Interviewer: The target is a DUF4440 domain-containing protein from Pseudomonadota: MTLQALQAAVADLNLRWDAAFNRGDAAALAALYDEQGAVLPAGGNAALGSAQIEALFAGAIDQGLHNHRIEQHAVIGDSEVATQRGRWSAQANGEGGLQTFSGHLTMVYRRQPDRSWRLITHIWN

The starting nanobody, numbered sequentially, is: EVQLVESGGGLVQPGGSLRLSCAASGFHFEYYAMSWVRQAPGKGLEWVAVIFMFDGSTDYVDSVKGRFTISRDNAKKSLYLQMNSLRAEDTAVYYCARTFFFGNVRRLDFDVRGQGTLVTVSS

The two are predicted to dock like this:
């Protein structure tokens, strides 16, 4: 698999992630992860597996977080395992008006038998 | 309507104990990390403790470690703070708080808190 093909696959997953979050679809978000995947929130505990990952992002959506955007900076890997380094941002309405949250992220993907990619680890700060 | 209602504050002598409660309503309590924060007279907010939603792990500000215990009951939508070995510097209004998902408790990134319960530690 070429680097360009890997970069394009990760970029597509970023767009699908943002679209699912921004339309409020926690089930679609969880489906992007392996059934035994892990999400590691900033300053928090891991969400382990599909049910906890869905509940985690359902909470974020319920809180009114919106306009999530992933900015892809680097991708490395091969045809079996890939990782990205990037930035993220999201917004919410607070007492002082619109608030913006942002940070760094890394995501790790595993190639599936059907040649699709699933998230196995997702961490941000 | 999201509501957090704290109770259990009062006057206690140094070395004493109190247990604070927070009743939550209007949201899926089990989806959130929950915190206690406090505000001493004439000071800003200080994060005290957090309990996380999935494995119930906890973290505390250094000044209360070993003395305070945060706990939750998801079925009752309730958050608790057991405060032992109380000191004069623990005197504050204590608030139950819900975190922003992408926020950080040490940066005081909370979207909802209650009206608070007063704890006074005095001889």
């Amino acid at each position: 698999m070429t680097l360009q093909a890997l970069q394009a696959a990760v970029a597509d997953l970023n767009l699908r992630w943002d679209a699912a979050f921004n339309r409020g679809d926690a089930a679609a978000l969880a489906a992007l992860y392996d059934e035994q995947g892990a999400v590691l929130p900033a300053g928090g505990n891991a969400a382990l597996g599909s049910a906890q990952i869905e509940a985690l992002f359902a909470g974020a959506i319920d809180q009114g977080l919106h306009n999530h955007r992933i900015e892809q900076h680097a991708v490395i890997g091969d045809s079996e395992v890939a990782t990205q380094r990037g930035r993220w941002s999201a917004q919410a309405n607070g007492e002082g008006g619109l608030q913006t949250f942002s940070g760094h992220l890394t995501m790790v993907y595993r190639r599936q038998p059907d040649r699709s990619w699933r998230l196995i680890t997702h961490i941000w700060n | 309507e999201v509501q957090l209602v704290e109770s259990g504050g009062g006057l206690v002598q140094p070395g004493g104990s109190l247990r604070l409660s927070c009743a939550a309503s209007g949201f899926h309590f089990e989806y959130y990390a929950m915190s206690w924060v406090r505000q001493a007279p004439g000071k800003g907010l200080e994060w005290v403790a957090v309990i996380f939603m999935f494995d119930g792990s906890t973290d505390y500000v250094d000044s209360v470690k070993g003395r305070f215990t945060i706990s939750r009951d998801n079925a009752k939508k309730s958050l608790y703070l057991q405060m032992n070995s109380l000191r004069a510097e623990d005197t504050a209004v204590y608030y139950c708080a819900r975190t922003f998902f992408f926020g950080n408790v040490r940066r005081l990134d909370f979207d909802v808190r209650g009206q608070g319960t007063l704890v006074t530690v005095s001889s």

Designer: The structures and effects discussed here are computed predictions, plausible but not verified by measurement.

Interviewer: What does F101I in the binder's CDR3 do?

Designer: It is predicted to improve binding greatly, and this mutant becomes the parent sequence. Isoleucine keeps the contacts with target Leu56 and Ala60 and the backbone hydrogen bond to Gln63, trading Phe57, Leu65 and Trp124 for Gly59. The smaller side chain may make room for its neighbours: binder Phe100 now reaches target Gln63 and Leu65, and binder Phe102 reaches target Phe57.

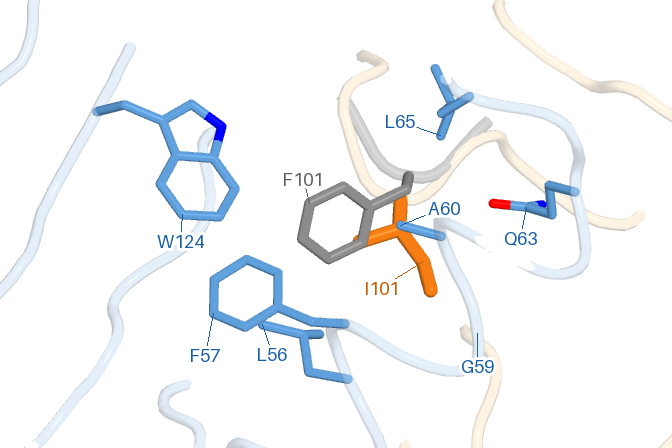
F101I, with the old side chain gray, the new one orange, and target residues including Leu56, Ala60 and Gln63 blue. These views use one predicted model apiece and draw its polar contacts as dashes; some don't hold up in repeat predictions, and the text doesn't count them.

Interviewer: And F102V next door?

Designer: That is predicted to impair binding severely. Binder Phe102 fills a largely aromatic pocket that includes target Phe21, Phe57, Trp88 and Trp124. Valine, probably too short, touches only target Leu65 and Phe101, and the pose shifts.

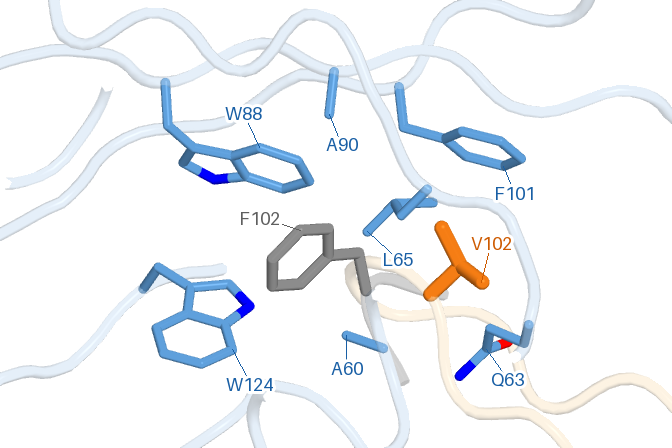
F102V beside target Leu65, Trp88, Phe101 and Trp124.

Interviewer: What about V105P, further along CDR3?

Designer: It is predicted to improve binding and joins the parent sequence. Valine has no steady target contact, whereas proline rests against target Gly43. Its ring may also stiffen the binder's loop.

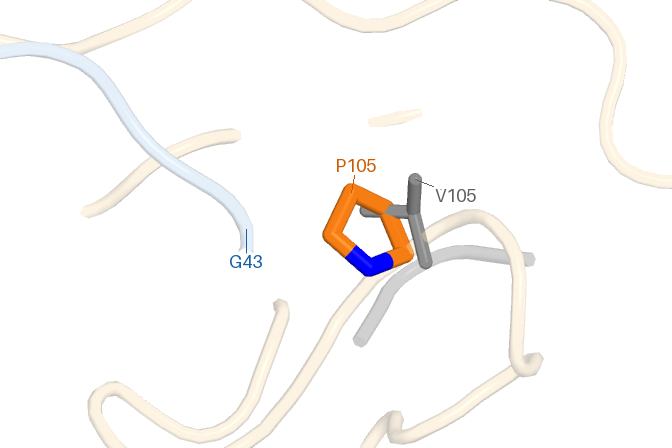
V105P beside target Gly43.

Interviewer: How does F102Y fare?

Designer: This change is predicted to impair binding. Tyrosine stays in the pocket but loses target Phe57, His68 and Ala90. Its hydroxyl is probably awkward to bury there.

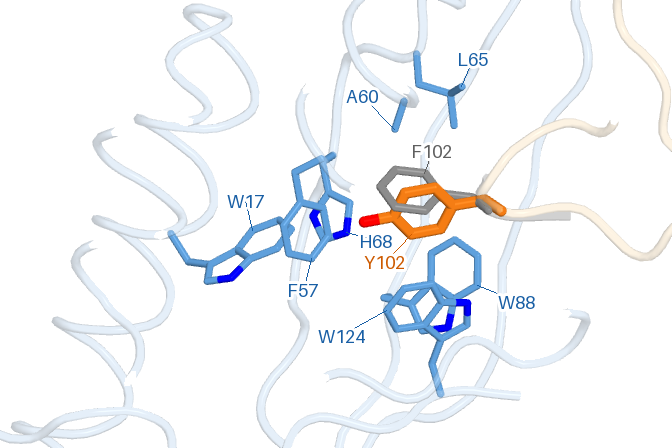
F102Y among target Phe57, His68, Trp88 and Trp124.

Interviewer: And I101L?

Designer: Leucine is predicted to impair binding. It touches the same target residues, Leu56, Gly59 and Ala60, and keeps the bond to Gln63, so the contacts don't explain the difference.

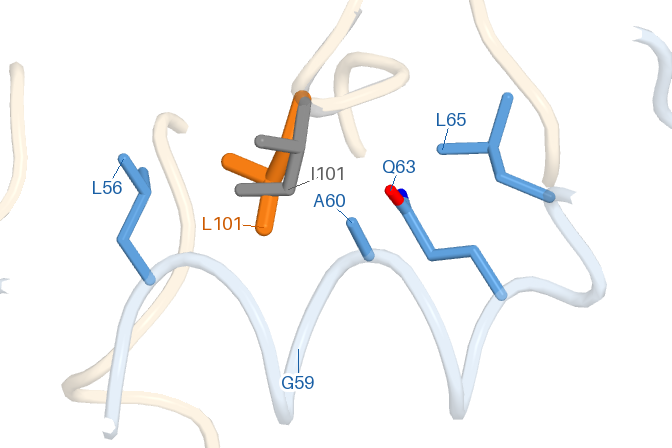
I101L beside target Leu56, Gly59, Ala60 and Gln63.

Interviewer: What happens with F52Y in CDR2 plus F100L in CDR3?

Designer: Together they are predicted to impair binding sharply. Binder Tyr52 adds a hydrogen bond to the backbone of target Gly43, but binder Leu100 loses target Leu65 and Ala92, and binder Phe102 loses target Phe101. The thinner hydrophobic contact may outweigh the new bond, though neither change is isolated.

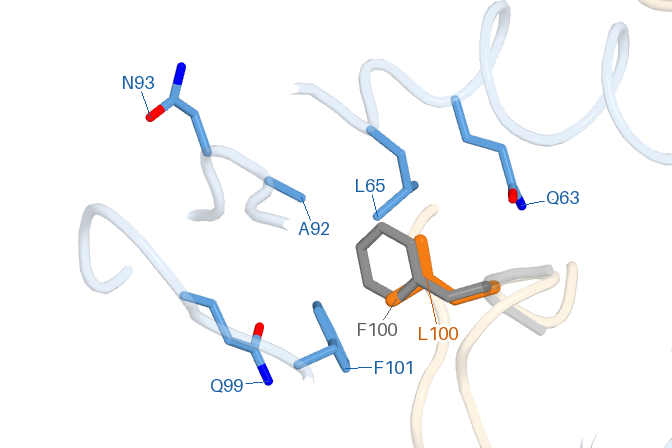
F100L near target Gln63, Leu65, Ala92 and Phe101.

Interviewer: And Y32A in CDR1 with D109R in CDR3?

Designer: The pair is predicted to impair binding. Alanine gives up tyrosine's contacts with target Gly59 and Gln63, including a hydrogen bond to the Gly59 backbone, and binder Ile101 loses its bond to target Gln63. Binder Arg109 still touches target Phe101 and adds hydrogen bonds to target Gln99 and Thr100, apparently without compensating.

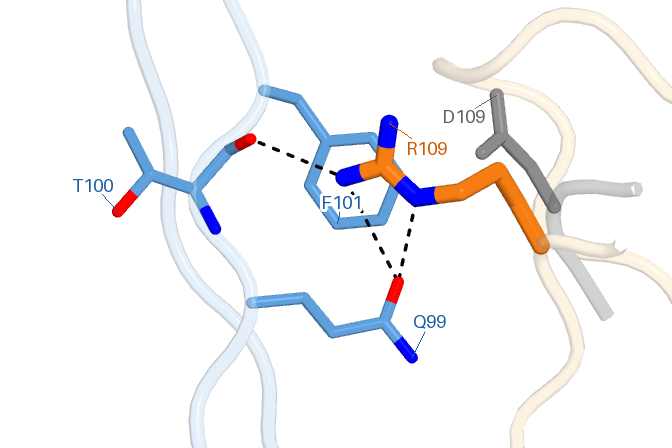
D109R beside target Gln99, Thr100 and Phe101.

Interviewer: What does F100D do?

Designer: It is predicted to impair binding greatly. Aspartate hydrogen-bonds to target Gln63 but abandons the ring's contacts with target Leu65, Ala92 and Phe101. A short, charged side chain probably suits that greasy patch poorly.

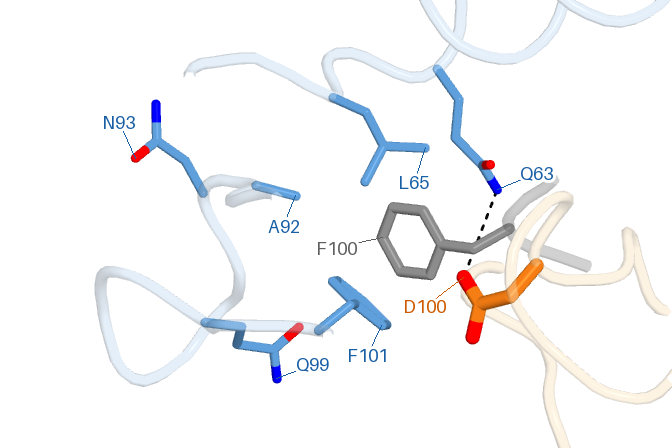
F100D near target Gln63, Leu65, Ala92 and Phe101.

Interviewer: How about F52R with T99P?

Designer: This mutant is predicted to improve binding, so both changes enter the parent sequence. Where phenylalanine simply lies against the target's Gly43 to Asn45 loop, arginine donates hydrogen bonds to the Gly43 and Gly44 backbone, which glycine leaves accessible. Binder Met53 also gains contact with target Asn45. In CDR3, Pro99 keeps threonine's backbone bond to target Gln63 and may add rigidity. Either change could be responsible.

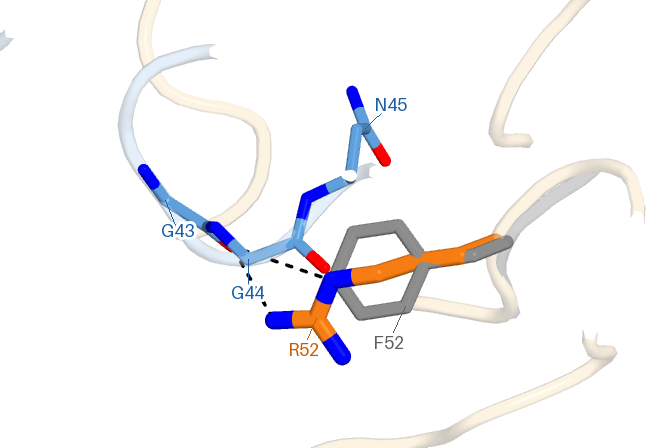
F52R beside target Gly43, Gly44 and Asn45.

Interviewer: What if I101F restores the starting residue?

Designer: The reversal is predicted to impair binding. The ring regains target Phe57, Leu65 and Trp124, but binder Phe100 loses target Leu65, and binder Phe102 loses target Phe57 and Ala60. The adjacent rings seem to compete for space.

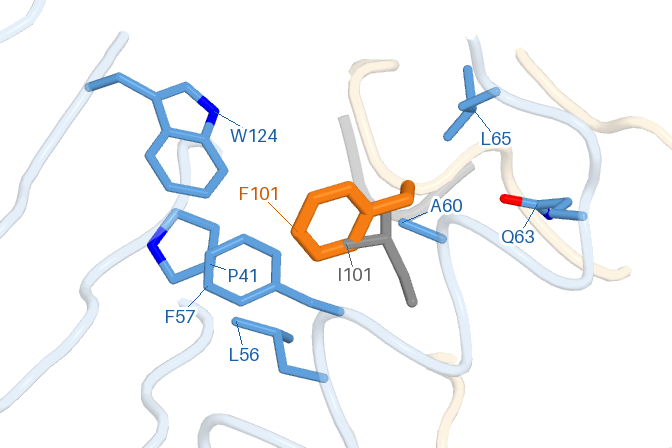
I101F among target Leu56, Phe57, Leu65 and Trp124.

Interviewer: And I101F together with R107G?

Designer: That too is predicted to impair binding. The ring reaches target Phe57 and Trp124, and its neighbours lose the same contacts. CDR3 position 107 has no steady target contact as arginine or glycine, so crowding remains the likelier explanation.

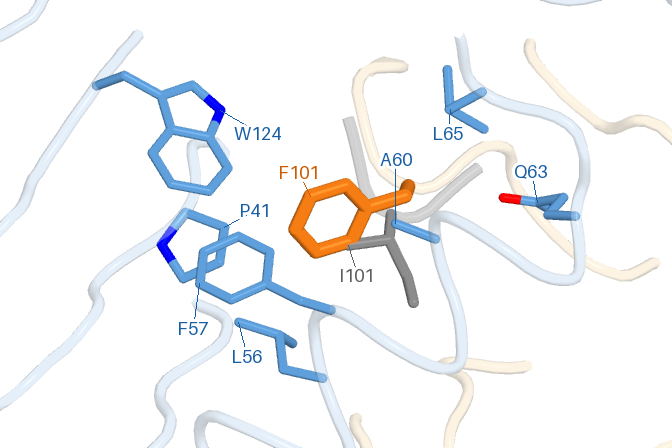
I101F in the double mutant, near target Leu56, Phe57 and Trp124.

Interviewer: What about R98I, at the base of CDR3?

Designer: It is predicted to impair binding severely, although both side chains only graze target Gln63. Some contacts appear elsewhere, but binder Phe100 loses target Gln63 and Ala92, and binder Tyr31 loses target Gly59. Arginine may act indirectly, holding the binder's loops in position.

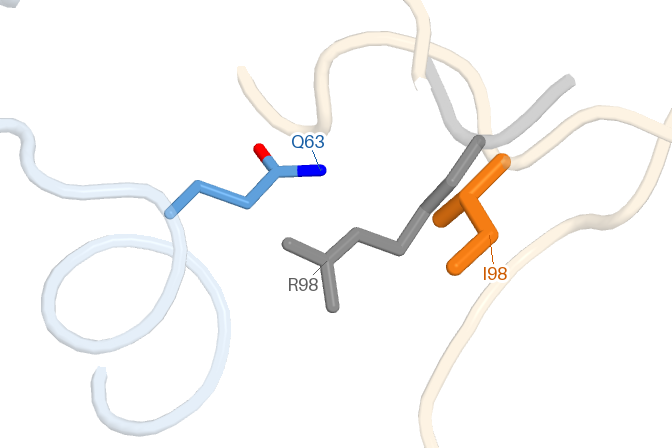
R98I near target Gln63.

Interviewer: And Y31F in CDR1?

Designer: Predicted binding is essentially unchanged, and the parent sequence keeps tyrosine. Both rings lie against target Ala55 and Gly59, with phenylalanine adding Ala58, so the hydroxyl seems dispensable.

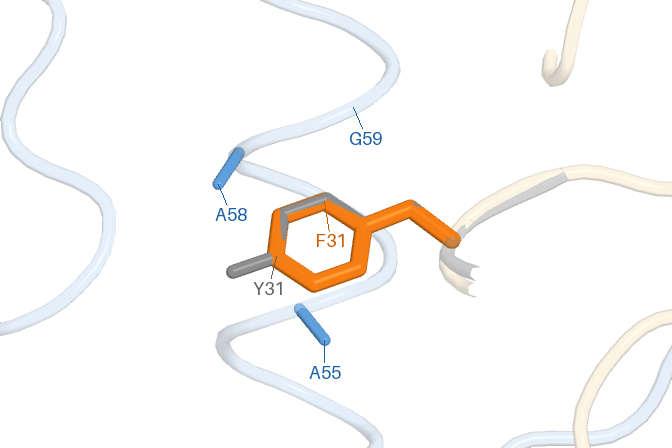
Y31F beside target Ala55, Ala58 and Gly59.

Interviewer: How does Y32W fare?

Designer: Tryptophan is predicted to impair binding strongly. It still touches target Gly59 and Gln63 but loses the hydrogen bond to the Gly59 backbone. Binder Tyr31 and Phe54 also lose some contact with that helix, suggesting that both tyrosine's hydroxyl and its size matter.

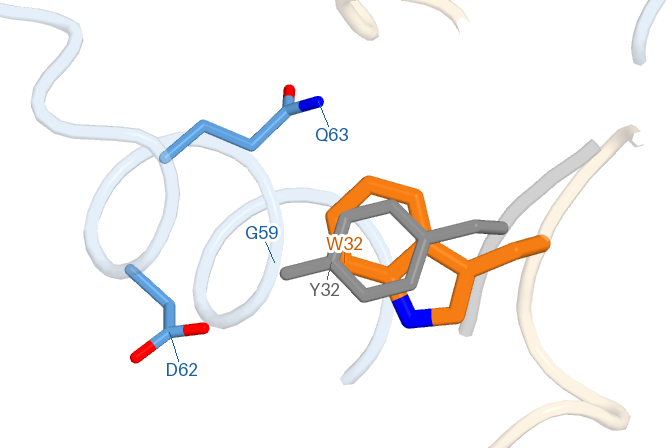
Y32W near target Gly59, Asp62 and Gln63.

Interviewer: What does F54L do in CDR2?

Designer: It is predicted to impair binding greatly. Phenylalanine covers target Ala47, Gln52 and Ala55; leucine keeps Gln52 but otherwise shifts to Ala46 and Leu48. Binder Arg52 also loses its bond to target Gly44. A flat ring probably fits better over this alanine-rich surface.

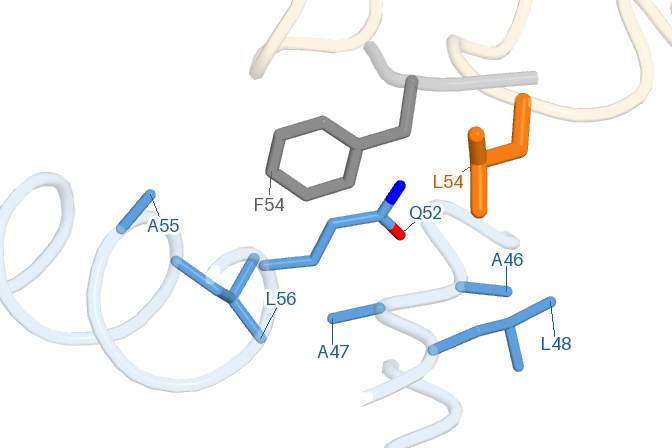
F54L near target Ala46, Ala47, Leu48, Gln52 and Ala55.

Interviewer: And R52H with R98M?

Designer: Combined, they are predicted to impair binding sharply. The shorter histidine keeps the bond to target Gly43 but loses Gly44. Methionine, like arginine, only brushes target Gln63, yet binder Asp111 loses its hydrogen bond to that residue, and binder Pro105 leaves target Gly43. Both changes could contribute.

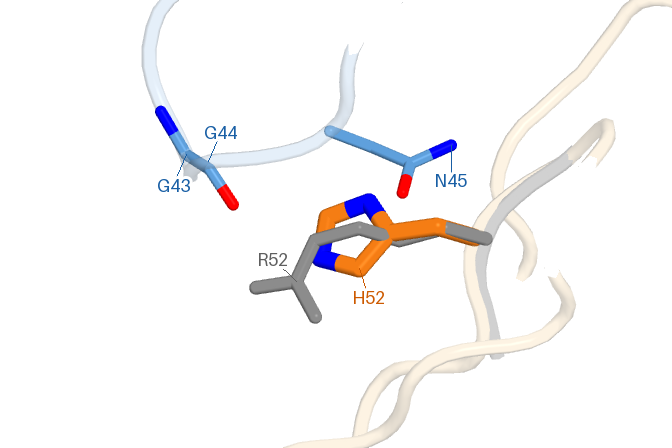
R52H beside target Gly43, Gly44 and Asn45.

Interviewer: What about F54E with R98K?

Designer: This mutant is predicted to impair binding severely. Glutamate has no steady contact, leaving target Ala47, Gln52 and Ala55 without their ring. Lysine preserves the positive charge and faint contact with target Gln63, but binder Tyr31 and Tyr32 both lose target Gly59. The effects of the two changes can't be separated.

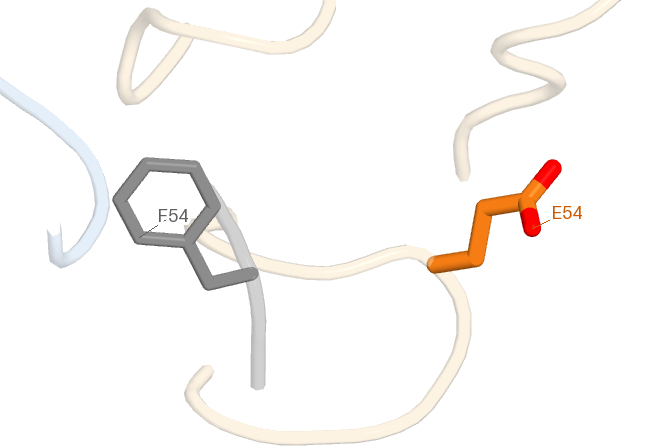
F54E, with the old binder laid onto the new pose and no target residue close enough to draw.

Interviewer: Which design comes out best overall?

Designer: The one carrying F52R, T99P, F101I and V105P, which together are predicted to improve binding greatly over the start: EVQLVESGGGLVQPGGSLRLSCAASGFHFEYYAMSWVRQAPGKGLEWVAVIRMFDGSTDYVDSVKGRFTISRDNAKKSLYLQMNSLRAEDTAVYYCARPFIFGNPRRLDFDVRGQGTLVTVSS

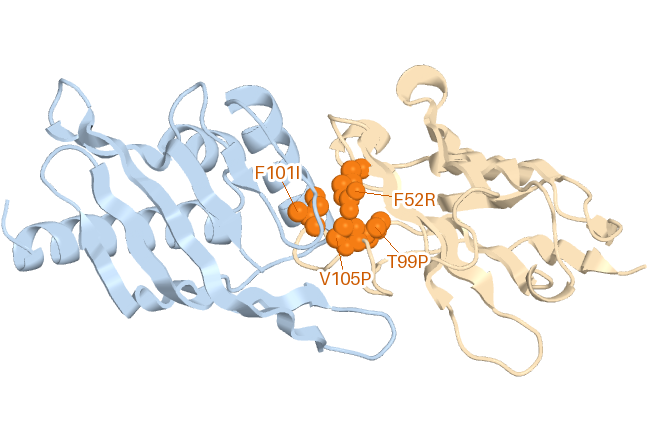
The final complex, with the target pale blue, the binder pale orange and side chains that differ from the start as orange spheres.

Interviewer: So what does this target want from a binder?

Designer: The predictions favor a hydrophobic CDR3 with carefully matched sizes: Phe102 in the aromatic pocket, Phe100 over target Leu65 and Ala92, and a compact Ile101 between them. Target Gln63 takes hydrogen bonds from binder Asp111 and the backbone at binder positions 99 and 101.

Around that core, they favor a binder with an aromatic ring at 31, Tyr32 bonding to the target helix, Phe54 over the alanine patch, Pro105 against the glycine loop, and Arg52 bonding to that loop in combination with Pro99. They argue against shrinking or adding polarity to binder positions 100 and 102, using phenylalanine or leucine at 101, replacing Tyr32 or Phe54, and treating Arg98 as expendable just because it hardly meets the target.